# An antibody Fv against an NAD(P)-binding domain-containing protein

Target, an NAD(P)-binding domain-containing protein from *Companilactobacillus futsaii*: MQELHLKRLIFMVAMGIYNEIPASVCVQDNVDNNPAQIHNLRAAKVIEASSLDYTFLRPGFLIPGPDSVVITHRGENVSGNTTTISSVGAVAVQLVTGNLQASRDSFGLNQPTTKKI

Starting antibody Fv: VH: EVQLQESGPSLVKPSQTLSLTCSVTGDSILNYARSWIRKFPGNKLEYMGYIDYDGNTEYHPSLKSRISITRDTSKNQYYLQLNSVTTEDTATYYCARFLSNYWGQGTSVTVSS VL: DIVLTQSPATLSVTPGDSVSLSCRASQSIFDFLHWYQQKSHESPRLLIKYASELVSGIPSRFSGSGSGTDFTLSINSVETEDFGMYFCQQWFSDPGTFGGGTKLEIK

The two are predicted to dock like this:
Amino acid sequence: MQELHLKRLIFMVAMGIYNEIPASVCVQDNVDNNPAQIHNLRAAKVIEASSLDYTFLRPGFLIPGPDSVVITHRGENVSGNTTTISSVGAVAVQLVTGNLQASRDSFGLNQPTTKKI
Amino acid sequence: EVQLQESGPSLVKPSQTLSLTCSVTGDSILNYARSWIRKFPGNKLEYMGYIDYDGNTEYHPSLKSRISITRDTSKNQYYLQLNSVTTEDTATYYCARFLSNYWGQGTSVTVSS
Amino acid sequence: DIVLTQSPATLSVTPGDSVSLSCRASQSIFDFLHWYQQKSHESPRLLIKYASELVSGIPSRFSGSGSGTDFTLSINSVETEDFGMYFCQQWFSDPGTFGGGTKLEIK
């Protein structure tokens, strides 16, 4: 069987498209609570239905700051409300260069929180 | 427990404004998008629109010129205004939390002279 | 505009029968379809989210299937409490819209 070369896509959506925001963060932004998130979930569904080798990035509220990030996966709650712009860029570079493997995967990206309840 | 309750007039004259209130207890209206839905005689449902937690609204296109959904966060209430009503606006009106089983009991509104 | 066409308009059955209700969309809505039940003098009740996700507290005799344009709500062994109206709703376009409904009535 011939090996198929799939086009690579790194696509930014938003945290909350899987209802993965816990009550201690911004639960009102979960897609079941906020119809504005439906367009992000719709885009994800369209891309998932394709043959693209995608990775989704699901940041929270974007702020300036250092490259410090917690990565969470599908099935895990996100760890915070904010994401630094530099950390999004750094993760994107790691995905493009192959230093981070994430074929058809979805990453929550947040700053480390100093307190959890 | 979460409860939603509609209140307002049961009879409105044509050309007037229909104004309804949804009172929410057990939950903050800032946590979820809040909707208005109506059921016509003949068992047809229409999703009229919503207000999200940021105060942004989206309306059914056929109603966009005469509908307004607003809120008062200090009272934990949100409101429907429907301008220039006709007999075709006769319906049972529901308030509801988006995509959930949290609905008011409904309020019957008749538009007639 | 996305039009949802529900069929049949009326379905008469005897308790214990198994039934299927159809909802067809005028364009692909992927799995952005929800099912509601409404009994006389009650508020609508959400049964199924996203074509097939059973809502917590809804009896397991209810199930949903389909994607794209063709969707089905199935009721295995209809109970007397199941008679009433059934509506599909699309949430692919904002704000969502409802189908015309199917009346499930006792034969």

The site on the target ran from helical Gln28 and Asp29, through a polar loop carrying Asp32, Asn33 and Asn34, into a helical stretch from Pro35 to Ala49. The heavy chain mainly covered the first part, as far as Ile38. The light chain lay along the later helix, and both chains met target Asp32.

Residues are numbered sequentially along each chain, not by an antibody convention. All structures and binding effects described here were computed, not measured in a laboratory. Each round was compared with the working design, the best one up to that point.

## The helix face and the first loop of each chain

Round 1 made the light-chain swap F92Y. The phenylalanine rested against target Arg42 and hydrogen-bonded to it through its own backbone. Predicted binding was essentially unchanged, and the swap was not kept. Tyrosine made the same contacts, suggesting that its hydroxyl added little.

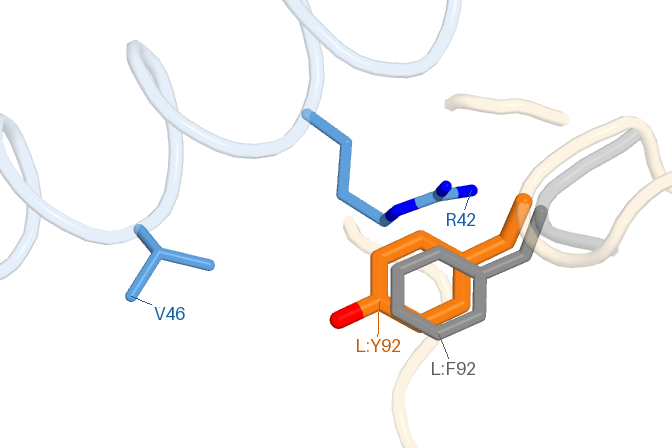
Light-chain F92Y beside target Arg42 and Val46, with the old side chain in gray, the new one in orange and target residues in blue. In every panel, a dashed line is a polar contact in that particular model; the text counts only contacts that most of the models share.

Round 2 combined heavy-chain N31H/Y32L/F98N. The asparagine grazed target Gln28, the tyrosine lay against target Asn33, and the phenylalanine covered target Asp32, Pro35 and Ile38. The variant was a far poorer predicted binder and was dropped. It could not be placed reliably on the target. Losing two aromatic rings may have removed important packing, but the effects of the swaps could not be separated.

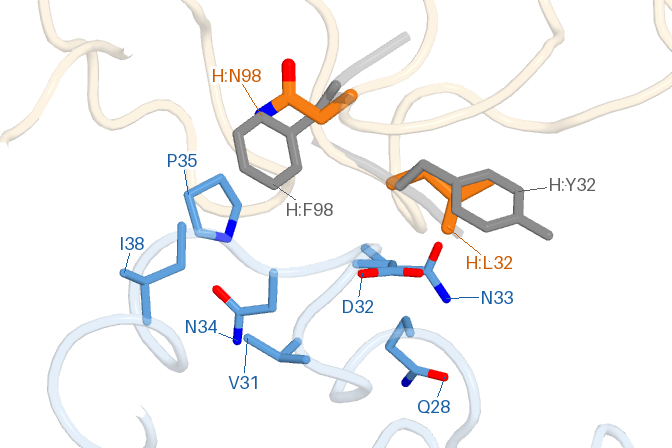
Heavy-chain F98N and Y32L, with target Gln28, Val31 through Pro35, and Ile38.

Round 3 tried light-chain F32W, where the phenylalanine sat among target Ile38, Leu41, Arg42 and Lys45. The calculation strongly disfavored it, so phenylalanine stayed. No dependable bound arrangement emerged. The larger indole probably did not fit a space that suited a phenyl ring.

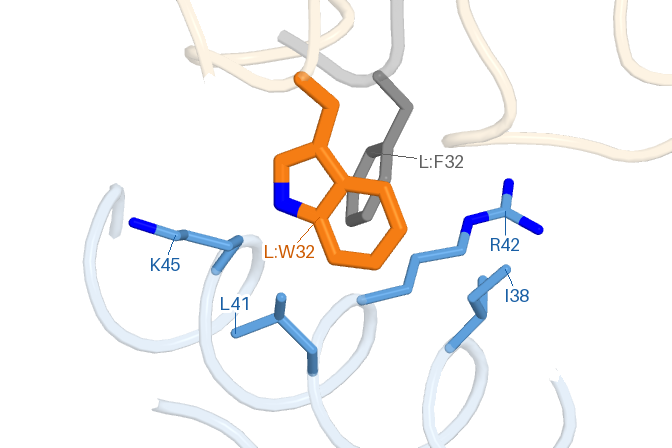
Light-chain F32W among target Ile38, Leu41, Arg42 and Lys45.

Round 4 tested heavy-chain N31K, at the asparagine that skimmed target Gln28. The modelled interaction stayed about as strong, and the starting design remained in place. Lysine also only brushed that glutamine, as might be expected at a peripheral position.

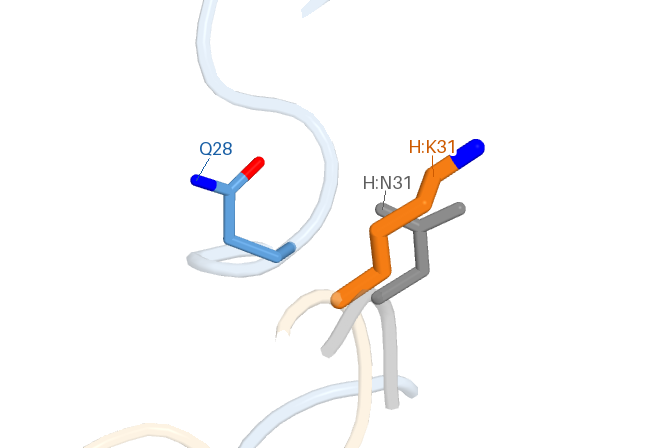
Heavy-chain N31K near target Gln28.

## The rim of the interface

Round 5 introduced light-chain P95Y, replacing a proline with no lasting target contact. Predicted binding improved, and this became the working design. The tyrosine made no steady contact either, but light-chain Asp94 gained a salt bridge with target Arg42, and heavy-chain Phe98 now touched target Asn33. The benefit was probably indirect: replacing proline may have let the loop present the neighboring carboxylate better.

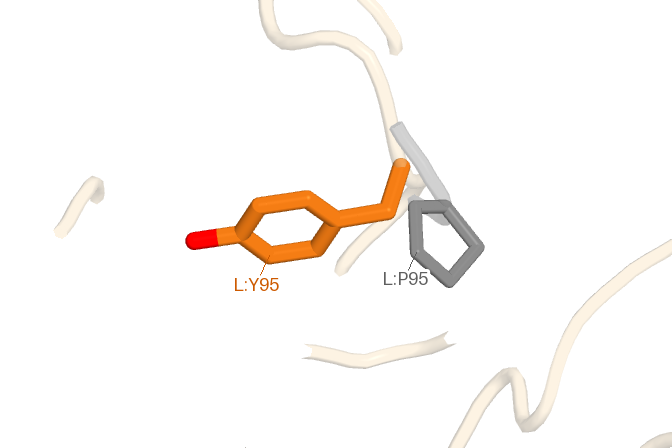
Light-chain P95Y, with no target residue close enough to be drawn.

Round 6 joined heavy-chain L99M to light-chain F30Y/D31W. The leucine touched target Asp32, the phenylalanine lay over target Lys45, Val46 and Ala49, and the aspartate formed a salt bridge with that same lysine. By the model, the variant was much less likely to bind, and it was discarded. Its placement was too uncertain to give contacts. Trading a charge partner for a bulky indole was a plausible cause, though the other swaps could have contributed.

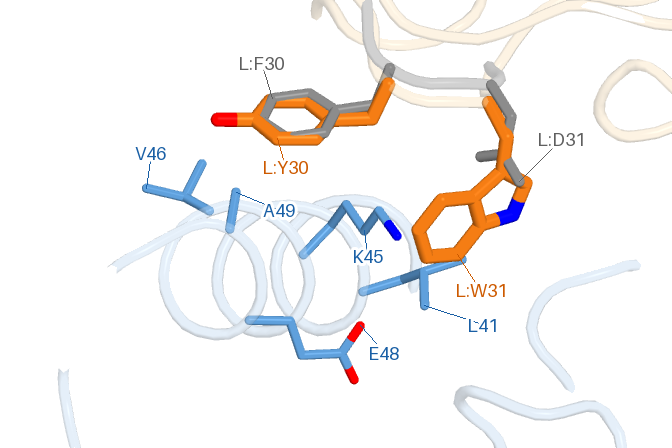
Light-chain F30Y and D31W, with target Leu41, Lys45, Val46, Glu48 and Ala49.

## The second heavy-chain loop

Round 7 reversed a charge with heavy-chain D54K, at an aspartate that had no persistent partner on the target. The modelled interaction got stronger, and the swap was carried forward. Lysine only just reached target Asp29. Nearby, however, heavy-chain Tyr50 gained a hydrogen bond to the backbone of target Ala36, and heavy-chain Asp52 packed against and hydrogen-bonded to target Asn34. Relief of repulsion from target Asp29 may have let the loop settle closer.

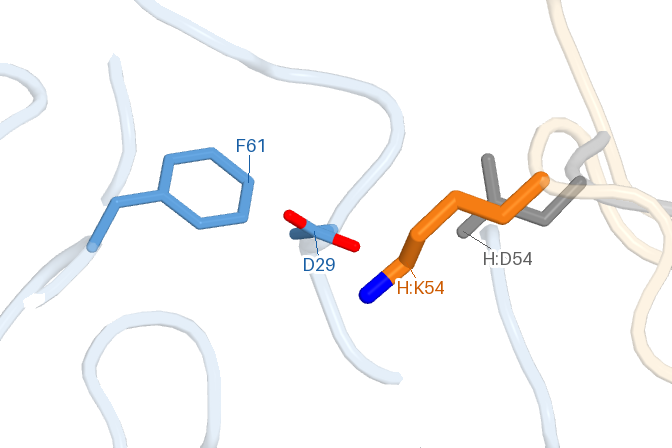
Heavy-chain D54K with target Asp29 and Phe61.

Round 8 made heavy-chain Y53H. The tyrosine lay across target Gln28 and Asp29, hydrogen-bonding to the latter. Predicted binding was reduced, so tyrosine was retained. Histidine preserved those contacts and added a hydrogen bond to target Asn34, but heavy-chain Asp52 lost its own bond to that residue. The new bond seemed to displace an existing one, perhaps on poorer terms.

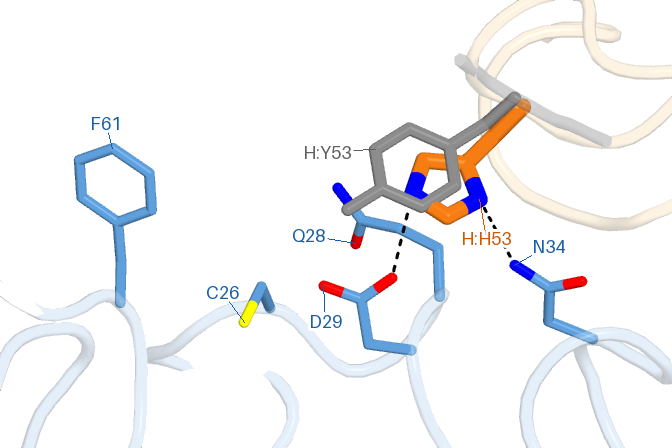
Heavy-chain Y53H with target Cys26, Gln28, Asp29, Asn34 and Phe61.

## Around the target's polar loop

Round 9 removed a side chain with heavy-chain Y32G, where the ring had leaned on target Asn33. The calculation neither favored nor disfavored the swap, and it was not adopted. Glycine scarcely touched the asparagine, but heavy-chain Arg97 gained a hydrogen bond to it, possibly offsetting the lost packing.

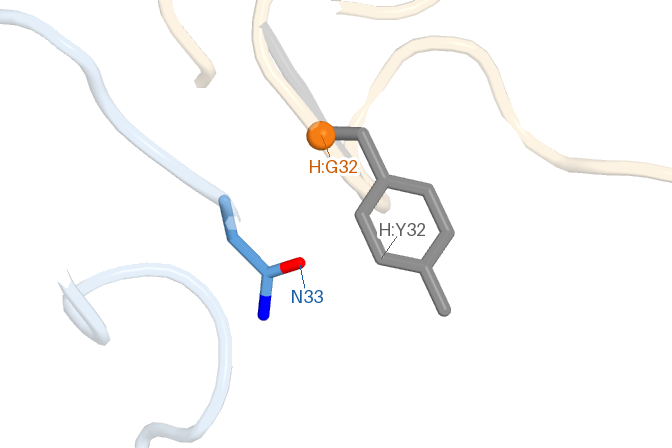
Heavy-chain Y32G next to target Asn33.

Round 10 tested light-chain Y50F, at a tyrosine hydrogen-bonded to target Asp32. The result was a poorer predicted binder and was set aside. Phenylalanine lost that bond and rested against target Leu41 instead. Since the residues differ only by a hydroxyl, the polar contact was probably worth more than the nonpolar one that replaced it.

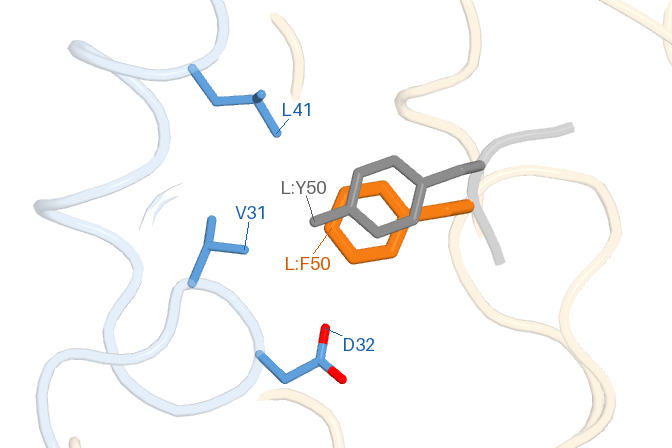
Light-chain Y50F with target Val31, Asp32 and Leu41.

Round 11 made heavy-chain A33P. The alanine touched target Pro35 and shared a backbone-to-backbone hydrogen bond with target Asn33. The modelled interaction became much weaker, and alanine stayed. Proline touched both residues, but the backbone bond was gone. So were the contacts of heavy-chain Asp52 with target Asn34 and the bond from heavy-chain Tyr50 to target Ala36. Proline lacks an amide hydrogen and restricts the backbone, and either property could have upset this close fit.

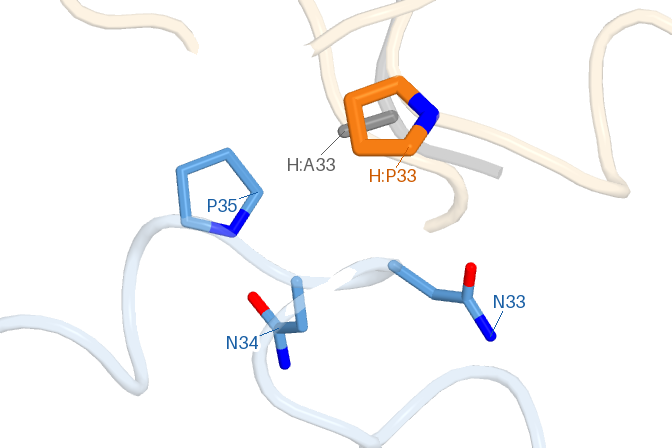
Heavy-chain A33P beside target Asn33, Asn34 and Pro35.

Round 12 combined heavy-chain F98L with light-chain Y50N/W91I. In the working design, the phenylalanine contacted target Asp32 and Pro35, the tyrosine bonded to target Asp32, and the tryptophan covered target Pro35 and Ile38. Predicted binding fell sharply, and none of the swaps was kept.

Leucine reached only target Pro35, isoleucine only target Ile38, and asparagine had no steady partner. Heavy-chain Leu99 lost its contact with target Asp32, and heavy-chain Tyr50 its bond to target Ala36. Light-chain Asp94 gained packing and a hydrogen bond with target His39, apparently too little to compensate for the smaller side chains.

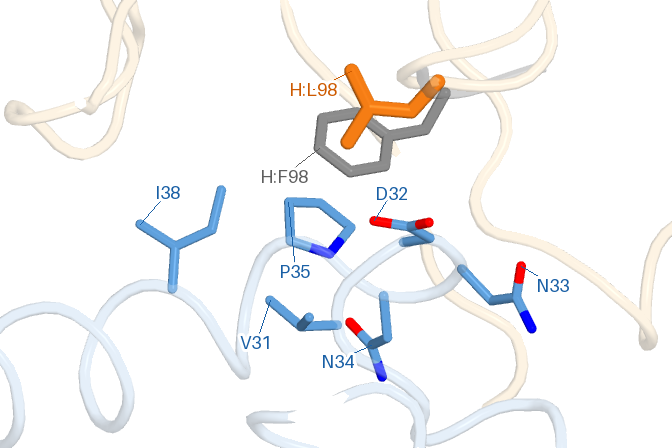
Heavy-chain F98L with target Val31 through Pro35, and Ile38.

Round 13 introduced heavy-chain N31S/Y32R/D52N. The asparagine grazed target Gln28, the tyrosine rested on target Asn33, and the aspartate packed against and hydrogen-bonded to target Asn34. This variant was a better predicted binder and became the working design.

Serine lightly touched target Gln28 and Asn33, arginine both packed against and hydrogen-bonded to target Asn33, and the new asparagine preserved the contacts with target Asn34. The arginine's bond may have helped, as may a more positive charge near the target's aspartates, but no single swap could be credited.

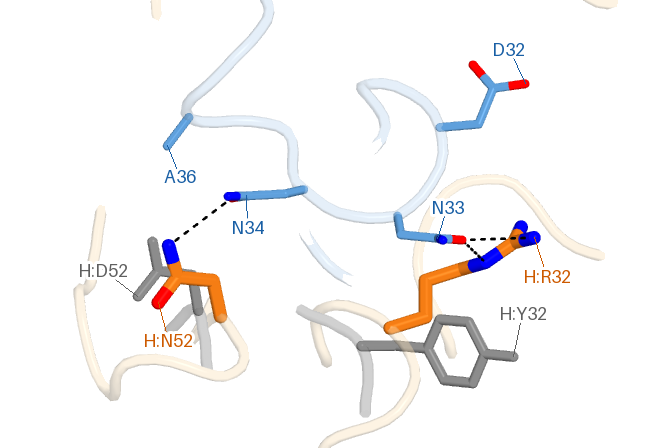
Heavy-chain D52N and Y32R, with target Asp32, Asn33, Asn34 and Ala36.

Round 14 tried heavy-chain R32S/Y50H/F98N. The arginine touched and bonded to target Asn33, the tyrosine touched target Pro35 and bonded to the target Ala36 backbone, and the phenylalanine lay on target Asp32 and Pro35. The combination was heavily disfavored by the calculation and was dropped.

Serine and histidine kept the packing but lost the hydrogen bonds, and asparagine made only glancing contact where the phenyl ring had been. Heavy-chain Asn52 also stopped packing against target Asn34. Together, these losses probably outweighed a new hydrogen bond between light-chain Asp94 and target His39.

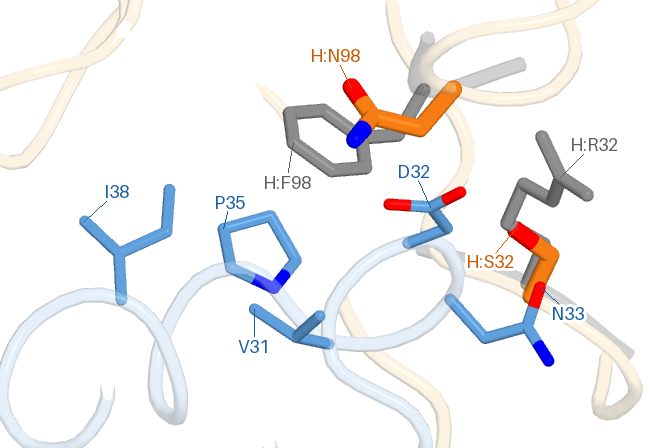
Heavy-chain F98N and R32S, with target Val31, Asp32, Asn33, Pro35 and Ile38.

## The third light-chain loop

Round 15 repeated light-chain F92Y in the current working design, where phenylalanine still lay against target Arg42 and bonded to it through the backbone. By the model, the variant was about as likely to bind, and phenylalanine remained. Tyrosine again reproduced the contacts, consistent with a position that used the ring and backbone common to both residues.

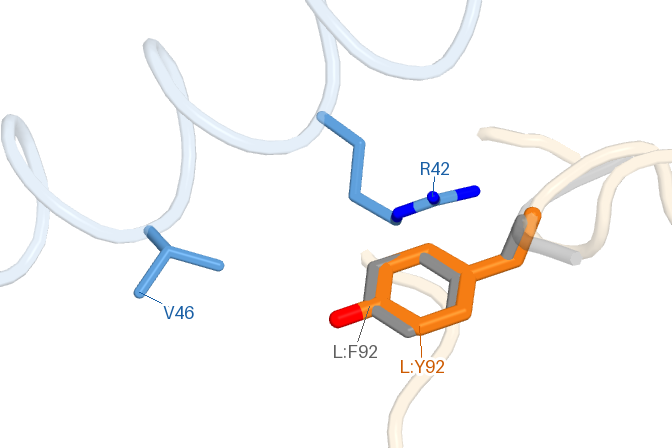
Light-chain F92Y with target Arg42 and Val46.

## The interface as a whole

The best design was that of round 13, carrying heavy-chain N31S/Y32R/D52N/D54K and light-chain P95Y. It was a far better predicted binder than the starting Fv, and its interface was modelled with confidence.

Its sequence: VH: EVQLQESGPSLVKPSQTLSLTCSVTGDSILSRARSWIRKFPGNKLEYMGYINYKGNTEYHPSLKSRISITRDTSKNQYYLQLNSVTTEDTATYYCARFLSNYWGQGTSVTVSS VL: DIVLTQSPATLSVTPGDSVSLSCRASQSIFDFLHWYQQKSHESPRLLIKYASELVSGIPSRFSGSGSGTDFTLSINSVETEDFGMYFCQQWFSDYGTFGGGTKLEIK

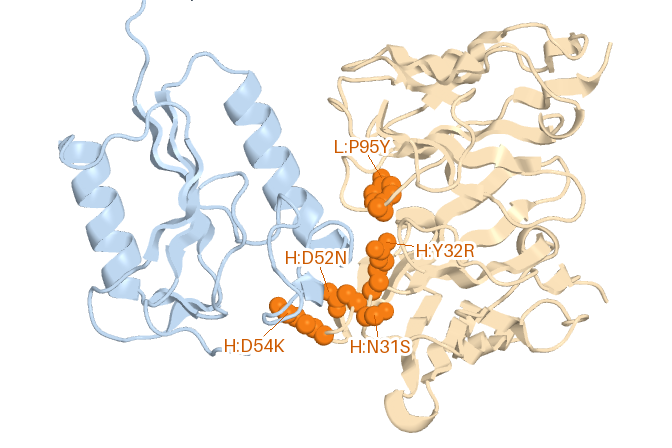
The whole final complex, with the target in pale blue, the binder in pale orange and side chains that differ from the start as orange spheres.

Around the target's polar loop, the predictions favored well-placed hydrogen bonds. Single swaps supported keeping heavy-chain Ala33 for its backbone bond to target Asn33, light-chain Tyr50 for its hydroxyl at target Asp32, and heavy-chain Tyr53 at target Asp29. A less acidic heavy-chain surface was also favored, with Lys54 tested alone and Ser31, Arg32 and Asn52 only as a group.

Along the target helix, the favored design used aromatic packing from heavy-chain Tyr50 and Phe98 and light-chain Phe30, Phe32 and Trp91. Light-chain Asp31 and Asp94 paired with target Lys45 and Arg42, the second pair appearing once light-chain Pro95 became tyrosine. Light-chain position 92 accepted phenylalanine or tyrosine.

The predictions argued against proline at heavy-chain 33, histidine at heavy-chain 53, tryptophan at light-chain 32 and loss of the hydroxyl at light-chain 50. They also disfavored shrinking several aromatic side chains at once. Every such combination replaced heavy-chain Phe98, which made it a sensible residue to keep, although its own contribution was never isolated.